# A nanobody interface with a Lactobacillus signaling protein

The target is a signaling protein from Lactobacillus delbrueckii, or possibly one domain of it. Its binding site is a patch of strands and neighboring loops. All structures and outcomes described here are computational predictions, not experimental measurements.

Target sequence: MQEKEELKQYLIDHLDEAIEKHYLQVYYQPVIRTLTGRLCGAEALIRWIDPVKGFLSPDDFSPLFEEMNLSYKVDRYVIQEVTQGLRGRIDKGILQ

Starting binder, a 121-residue nanobody: QVQLVETGGGLVQPGGSLRLSCAASGFNFDDYLFGWARQVPGKGLEWVSYILDDGRTIYQDSVKGRFTISRDNAKSTVYLQMNSLKPEDTAVYYCATVDPYSSSGGEDVSWGQGTQVTVSS

Co-folded model of the target and the binder:
């Protein structure tokens, strides 16, 4: 209980750094329609790899940031990562 | 089945160097994230360094500039080069891995058995 509250405060205090230093990472799973076999979209998976706290579960940070009205920072980062093509292997792997 | 085997630990004098290796098998190595954590007897686990699937690295402040993590995807091996070692670096070092596409996102960490590093004059 006390550790969970300390983790919450840590996450709030370090979100801006996690964005700046890319401790937040975006992974995509293609969504395929079973009936047609066609790609119908992609699901964005958000991961936080923290230098102190390790591999953080989305369950640790996503509900917290929604509650604290900080989700817009994460959403903005995801859009930025998608548009910048920071996943450079998309250019190398998918465009082939 | 994920298997991780650490090697390269040993006894070294302060200021010395060691290179740890983590041989991985049982999964698609290229897609996984890796890290090193360490445990001093009687203390909790401390994360040290990470390497992502795209090769980007993350370091704890206390080892930044002294430790270098790397991966060789062709050999399915992760390395931790440890330079300028200090007595406080003495610990059992564990290799760890996670699938970033897992639904848990970080709670399904797989661990090796550990390798002892002792820094003593």
């Amino acid at each position: 209980m006390q550790e969970k509250e300390e983790l919450k405060q840590y996450l709030i205090d370090h979100l801006d750094e996690a964005i700046e230093k890319h401790y937040l990472q975006v992974y995509y799973q293609p969504v395929i329609r079973t009936l047609t076999g066609r790609l119908c979209g992609a699901e964005a998976l958000i991961r936080w790899i923290d230098p102190v706290k390790g591999f953080l579960s989305p369950d640790d940070f996503s509900p917290l940031f929604e509650e604290m009205n900080l989700s817009y920072k994460v959403d903005r980062y995801v859009i930025q990562e998608v548009t910048q093509g920071l996943r450079g292997r998309i250019d190398k792997g998918i465009l082939q | 089945q994920v298997q991780l085997v650490e090697t390269g630990g040993g006894l070294v004098q302060p200021g010395g160097s060691l290179r740890l290796s983590c041989a991985a098998s049982g999964f698609n190595f290229d897609d996984y994230l890796f890290g090193w954590a360490r445990q001093v007897p009687g203390k909790g686990l401390e994360w040290v360094s990470y390497i992502l699937d795209d090769g980007r690295t993350i370091y704890q402040d206390s080892v930044k500039g002294r430790f270098t993590i790397s991966r060789d995807n062709a050999k399915s091996t992760v390395y931790l080069q440890m330079n300028s070692l200090k007595p406080e670096d003495t610990a059992v070092y564990y290799c760890a891995t996670v699938d970033p596409y897992s639904s848990s996102g970080g709670e399904d960490v797989s661990w090796g058995q550990g390798t002892q590093v002792t820094v003593s004059s």

Numbering runs sequentially along each chain rather than following an antibody scheme. The binder's three complementarity-determining loops (CDRs) share the site: CDR1 meets target Ile49 and Phe55, CDR2 covers the region around target Ile49 and Pro51, and CDR3 reaches target Tyr27, Arg47 and Ser57. Each variant is built from, and compared with, the best design so far, called the incumbent.

## The target's Ile49 and Phe55 surface and its margins

The first variant changes Phe34 to Ile in CDR1, where the original ring only grazes target Phe55. The predicted verdict is a large loss. No reliable binding pose emerges, and so marginal a contact does not explain why. The ring may support the nanobody's own structure beneath CDR1.

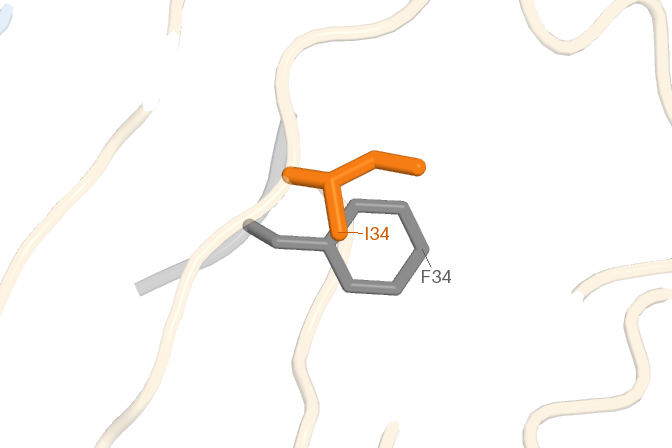
Binder Phe34 to Ile, with the old side chain gray and the new one orange; target residues, blue in close-ups, are too distant to appear here. Each close-up shows one of several predicted models, with close polar atoms joined by dashes; the text goes by what most predictions agree on, which may be fewer bonds.

Binder Ile58, in CDR2, rests against target Tyr23, Ile49 and Pro51. If we introduce Ile58 to Met, we expect looser binding. The variant cannot be placed on the target with confidence. Methionine is also hydrophobic, but its flexible, unbranched chain plausibly fits this surface less well than isoleucine does.

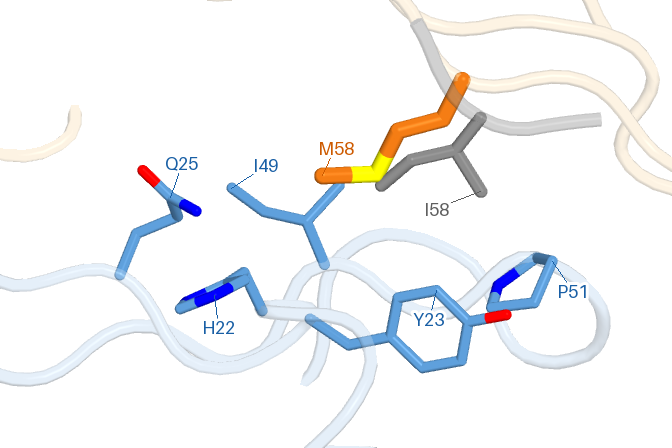
Binder Ile58 to Met, beside target Tyr23, Ile49 and Pro51.

In CDR3, Ser102 takes part in a backbone hydrogen bond with target Arg47. If Ser102 to Trp is tested, it should come out behind the incumbent. The tryptophan finds no stable partner, and binder Glu107 leaves target Ser57, although binder Tyr101 gains contact with target Tyr28. The bulky ring probably shifts the loop without making up for the lost bond.

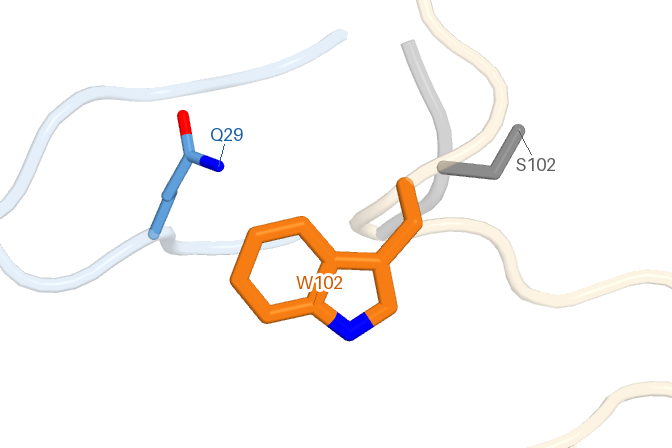
Binder Ser102 to Trp, shown with target Gln29.

Leu33 of CDR1 lies against target Ile49 and Phe55. With Leu33 to Val, the binder is expected to bind less tightly. The resulting pose is uncertain, but valine is shorter and may fail to span these hydrophobic side chains.

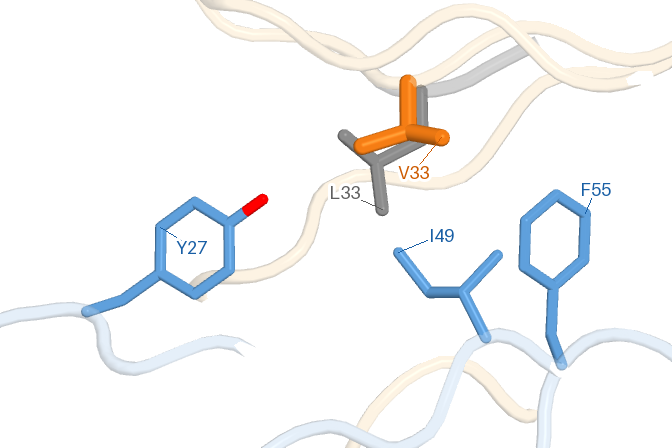
Binder Leu33 to Val, near target Tyr27, Ile49 and Phe55.

Another replacement, Leu33 to Gly, alters the same contact with target Ile49 and Phe55. Per the model, it probably impairs recognition severely. Again no dependable pose is found. Removing the side chain costs more than shortening it, which suggests that hydrophobic reach matters here, though glycine may also loosen the loop.

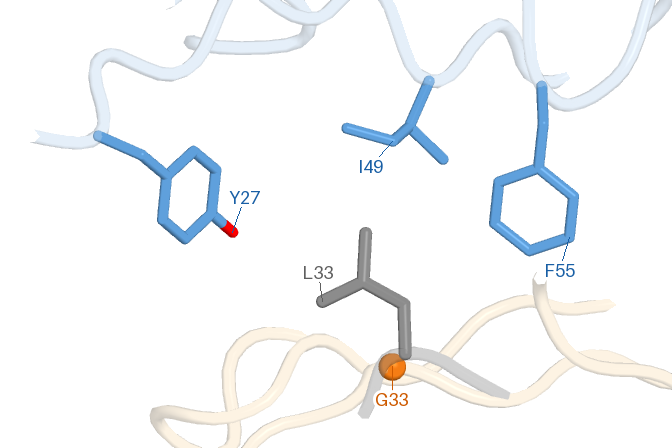
Binder Leu33 to Gly, laid onto the earlier design's pose, with target Tyr27, Ile49 and Phe55.

## The CDR3 face

Binder Tyr101 sits against target Tyr27 and Gln29. For Tyr101 to His, the computed verdict is neutral, and the starting design remains the incumbent. Histidine keeps the contact with target Tyr27 and trades that with Gln29 for a hydrogen bond to the backbone of Tyr28. Binder Ser104 loses its backbone bond to target Ser57. These gains and losses appear to cancel.

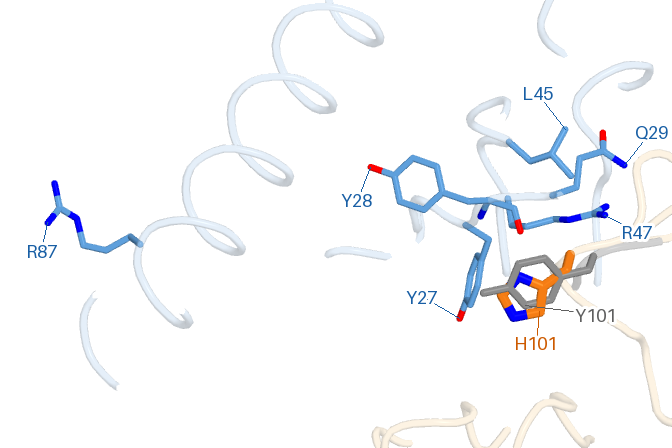
Binder Tyr101 to His, among target Tyr27, Tyr28, Gln29 and Leu45.

Further along CDR3, Glu107 contacts target Ser57. If we introduce Glu107 to Lys, the prediction is tighter binding, and this variant becomes the incumbent. The contacts do not account for the gain: lysine has no persistent partner, binder Tyr101 leaves target Gln29, and binder Ser104 loses its bond to target Ser57. One possibility is that removing a negative charge, or adding a positive one, suits the nearby target Asp59 and Asp60.

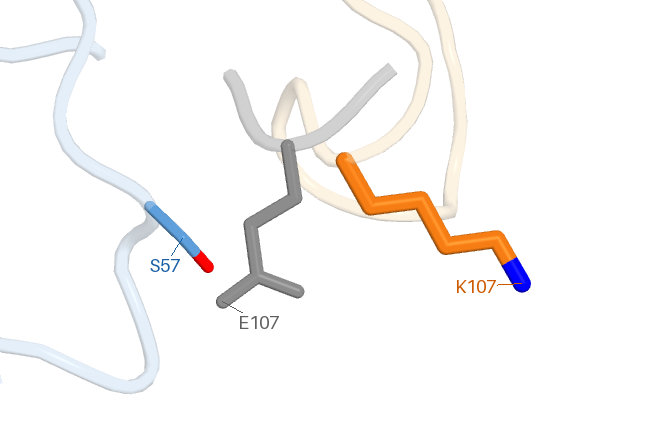
Binder Glu107 to Lys, beside target Ser57.

Ser102 to Gly revisits the CDR3 serine that makes a backbone bond with target Arg47. If tested, it should trail the incumbent. Glycine holds no lasting contact, and the binder adopts a different pose. Since tryptophan also loses the bond, serine may favor a loop shape that neither bulk nor extra flexibility preserves.

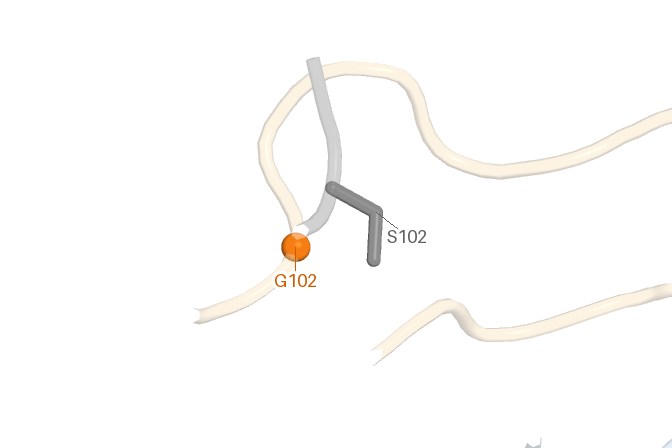
Binder Ser102 to Gly, with the old binder laid onto the new pose and no target residue close enough to draw.

Val98, at the base of CDR3, leans on target Phe55. With Val98 to Phe, the binder is expected to hold the target less tightly. The new ring touches target Arg47 as well as Phe55, binder Lys107 forms a salt bridge with target Asp59, and binder Val109 reaches target Phe55. These added contacts leave the loss unexplained, though accommodating so large a ring may strain the loop.

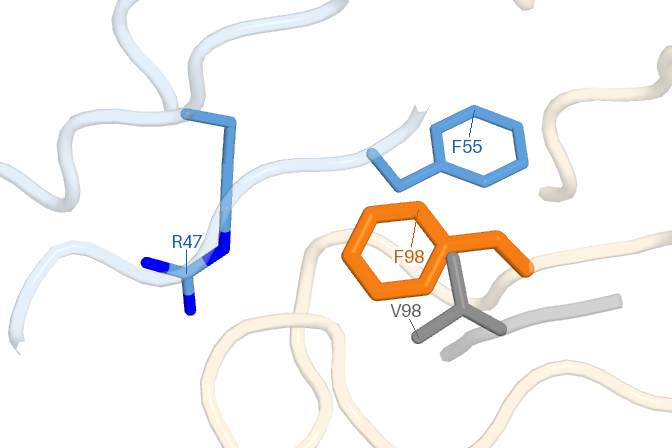
Binder Val98 to Phe, with target Arg47 and Phe55.

## Around the target loop from Pro51 to Asp60

Tyr50 of CDR2 lies across target Ile49, Asp50, Pro51, Gly54 and Phe55, and hydrogen-bonds to the target backbone at Asp50 and Gly54. Per the model, binder Tyr50 to Phe probably enhances recognition, and the replacement is carried forward alongside Lys107. Phenylalanine retains all the packing without the hydrogen bonds. A hydroxyl must shed water to enter an interface, and here its bonds may not repay that cost.

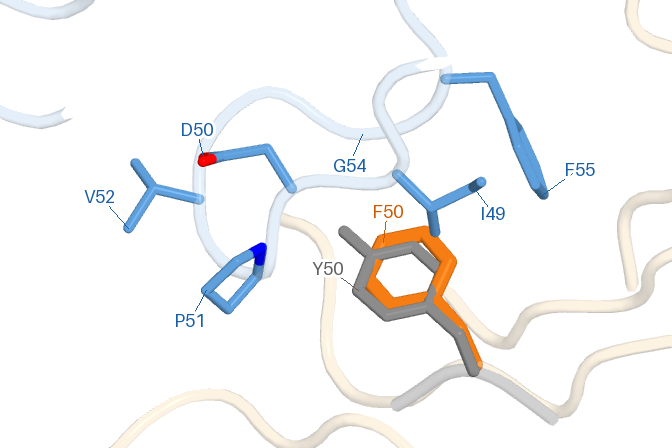
Binder Tyr50 to Phe, against target Ile49, Asp50, Pro51, Gly54 and Phe55.

Tyr59, also in CDR2, only brushes target Pro51. For Tyr59 to Leu, the predicted verdict is neutral, and the incumbent keeps its tyrosine. Leucine makes an equally faint contact, so this side chain seems to contribute little to the interface.

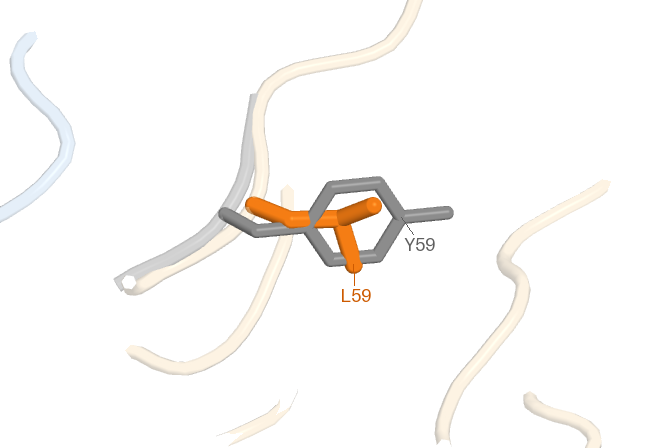
Binder Tyr59 to Leu, with no target residue near enough to show.

In CDR1, Phe34 has only a glancing contact with target Phe55. If we introduce Phe34 to Leu, we expect much looser binding. No convincing complex is obtained. Leucine and isoleucine both fare badly, so hydrophobicity alone appears insufficient, and the nanobody may need the ring's size and shape for internal support.

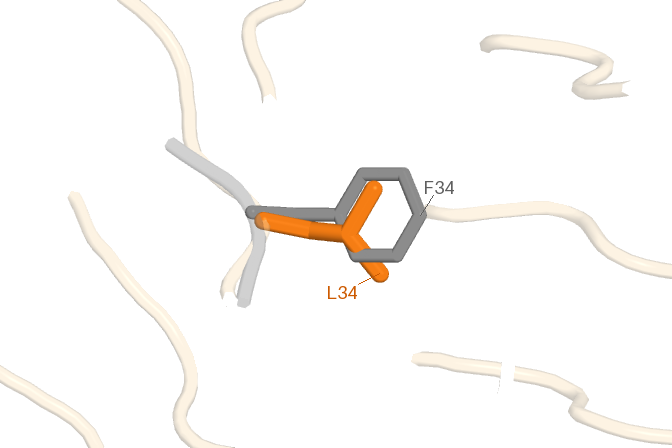
Binder Phe34 to Leu, laid onto the earlier design's pose, with no target residue within drawing range.

The next variant combines Arg56 to Lys in CDR2 with Val98 to Thr and Gly105 to Lys in CDR3. In the incumbent, Arg56 touches target His22 and bonds to its backbone, Val98 contacts target Phe55, and Gly105 makes a backbone hydrogen bond with target Arg47. If this combination is tested, it should come out ahead of the incumbent, so all three replacements are carried forward.

Binder Lys56 stays against target His22 but bonds to the backbone of target Lys21. Thr98, similar in size to valine, keeps target Phe55. Lys105 retains the backbone bond, lies along target Arg47 and Pro58, and forms a salt bridge with target Asp59. Binder Tyr101 also gains target Leu45. The salt bridge is chemically attractive, but no variant isolates any of these replacements, so the credit belongs to the set.

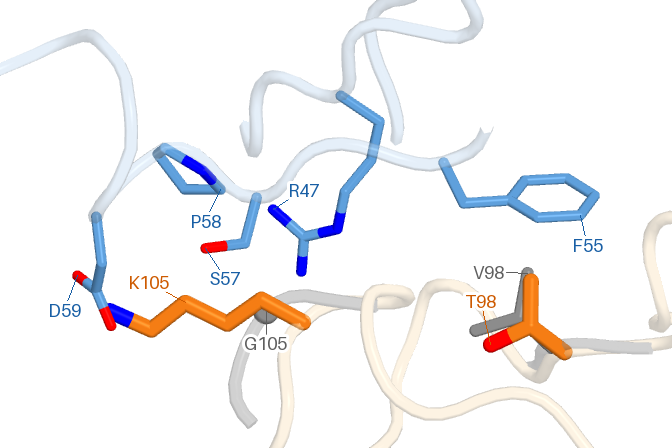
Binder Gly105 to Lys and Val98 to Thr, with target Arg47, Phe55, Ser57, Pro58 and Asp59.

## The target strands and their borders

Leu52 of CDR2 nestles against target Gln25 and Ile49. With Leu52 to Phe, the binder is expected to bind far less tightly. The ring keeps those partners, but binder Leu33 loses target Phe55 and binder Tyr101 loses target Leu45. A side chain that departs from leucine's compact shape may displace other parts of the interface.

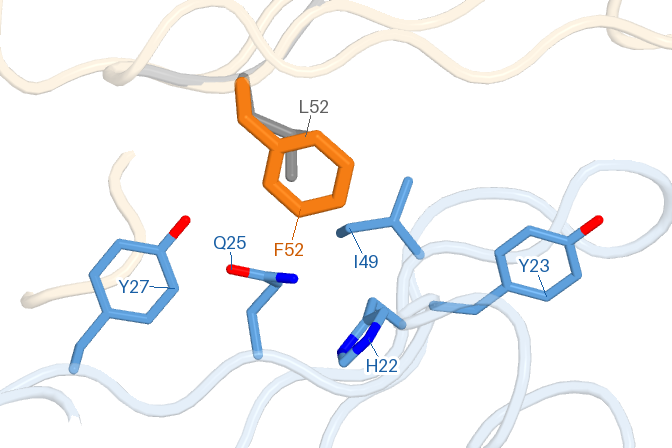
Binder Leu52 to Phe, near target His22, Gln25, Tyr27 and Ile49.

Ile58 to Val shortens the CDR2 side chain that meets target Tyr23, Ile49 and Pro51. Per the model, it probably impairs recognition. Valine still touches target Tyr23 and Pro51 but no longer reaches Ile49. Together with the methionine variant, this suggests that both the length and the branching of isoleucine matter.

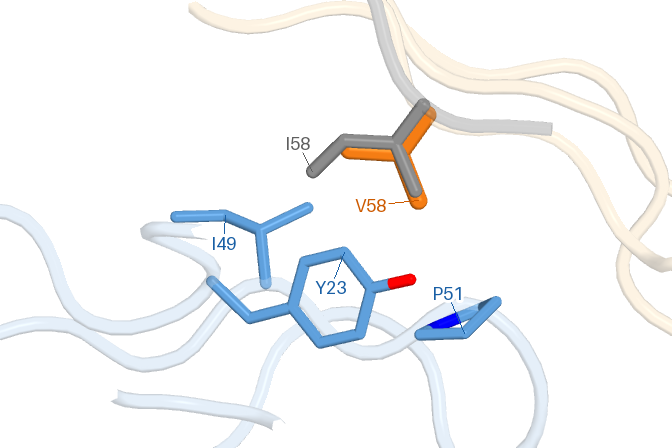
Binder Ile58 to Val, with target Tyr23, Ile49 and Pro51.

Gly35 of CDR1 makes minimal contact with target Phe55. For Gly35 to Arg, the computed verdict is a large loss. The variant has no well-defined pose. There is probably too little room here for a long, charged side chain, although no contacts are available to confirm this.

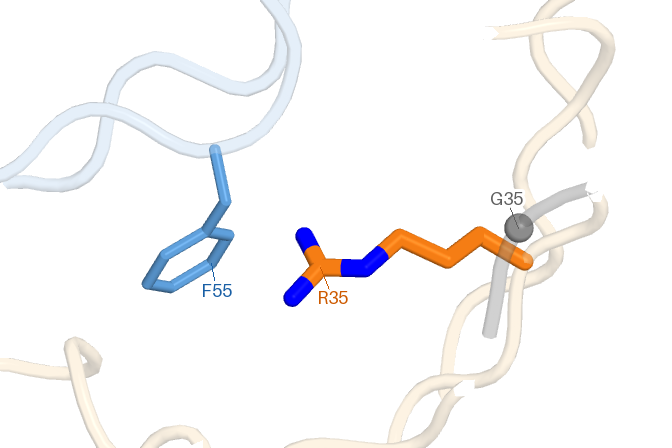
Binder Gly35 to Arg, near target Phe55.

Binder Phe50 covers target Ile49, Asp50, Pro51, Gly54 and Phe55. If we introduce Phe50 to Asn, the prediction is looser binding. Asparagine retains only target Ile49, while the binder's framework residue Trp47 picks up target Val52 and Lys53. Read with the tyrosine comparison, this implies that a broad, nonpolar ring serves the position better than hydrogen-bonding capacity does.

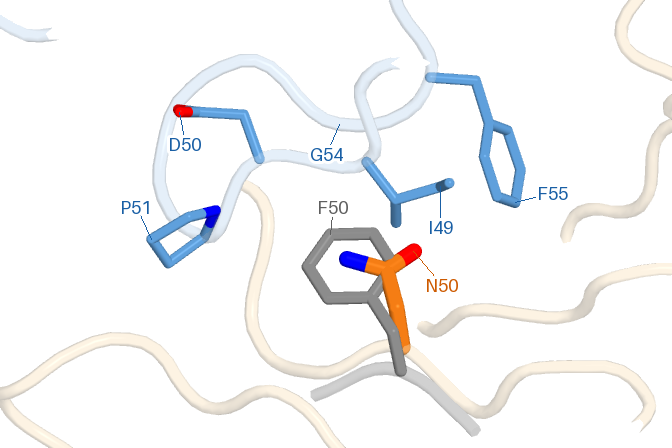
Binder Phe50 to Asn, facing target Ile49, Asp50, Pro51, Gly54 and Phe55.

Another variant joins Leu52 to Lys in CDR2 with Gly106 to Met and Lys107 to Gln in CDR3. In the incumbent, Leu52 contacts target Gln25 and Ile49, and Gly106 skims target Arg47 and Phe55. Lys107 by now rests on target Ser57 and Asp60, forming a salt bridge with the latter. If tested, this variant should fall far behind the incumbent.

Binder Lys52 keeps target Ile49 and hydrogen-bonds to target Gln25 and the His22 backbone. Met106 scarcely engages the target, and Gln107 contacts target Arg47 and Ser57 without the salt bridge. Binder Lys105 gains packing against target Asp59, but binder Lys56 loses target Lys21 and His22, and binder Tyr101 loses target Leu45. A charge beside target Ile49 and the missing salt bridge are both plausible costs, but the replacements' effects cannot be separated.

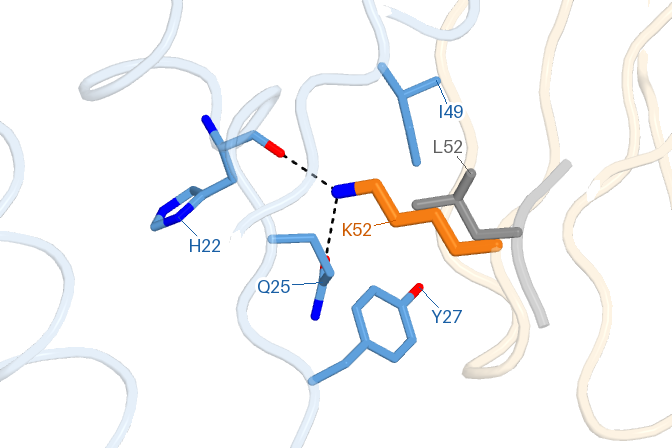
Binder Leu52 to Lys, with target His22, Gln25, Tyr27 and Ile49.

Pro100 of CDR3 presses against target Tyr27 and makes a backbone hydrogen bond with target Arg47. With Pro100 to Phe, the binder is expected to bind much less tightly. Phenylalanine keeps that bond and lies against target Arg47 instead of Tyr27. Binder Asp53 also leaves target Tyr27, pairing with target Arg89, while binder Tyr101 gains target Asp91 and binder Lys56 loses its bond to target Lys21. Proline's small, rigid ring probably helps keep both CDR2 and CDR3 seated around target Tyr27.

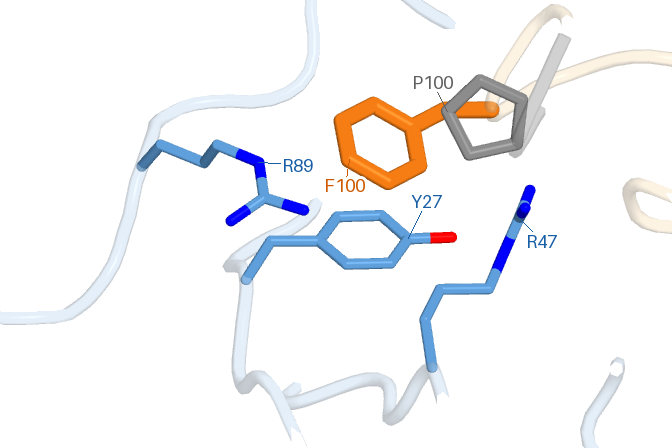
Binder Pro100 to Phe, with target Tyr27, Arg47 and Arg89.

## The interface as a whole

The best design carries Tyr50 to Phe, Arg56 to Lys, Val98 to Thr, Gly105 to Lys and Glu107 to Lys. It is predicted to be far better than the starting nanobody, and its interface is modelled with confidence.

Final sequence: QVQLVETGGGLVQPGGSLRLSCAASGFNFDDYLFGWARQVPGKGLEWVSFILDDGKTIYQDSVKGRFTISRDNAKSTVYLQMNSLKPEDTAVYYCATTDPYSSSKGKDVSWGQGTQVTVSS

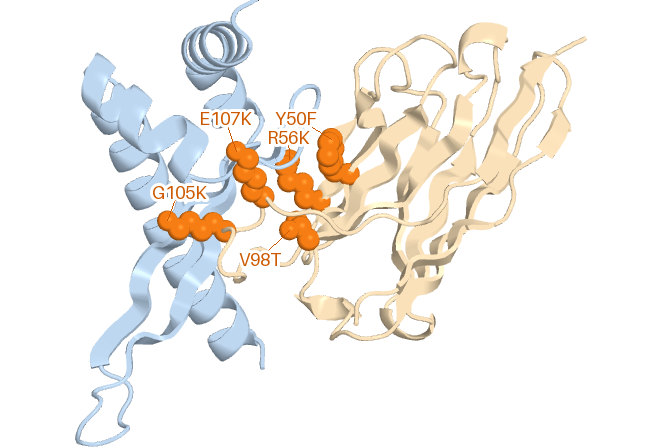
The whole final complex, with the target pale blue, the binder pale orange and the side chains that differ from the start as orange spheres.

The predictions favor a closely fitted hydrophobic center over target Ile49, Pro51 and Phe55. On the binder, this means leucine at 33 and 52, isoleucine at 58 and phenylalanine at 50, alongside the unvaried Trp47. Phe34 and Gly35 are best retained despite their slight contact with the target. In CDR3, the preference is for a small branched residue at 98, proline at 100, tyrosine or histidine at 101 and serine at 102. At the rim, the favored design places Lys105 and Lys107 opposite target Asp59 and Asp60, although Lys105 is supported only in combination with Lys56 and Thr98.

The predictions argue against shortening the central hydrophobic side chains, exchanging the ring at binder position 50 for a small polar group, and adding bulk at 35, 52, 98, 100 or 102, even where the larger residue makes new contacts.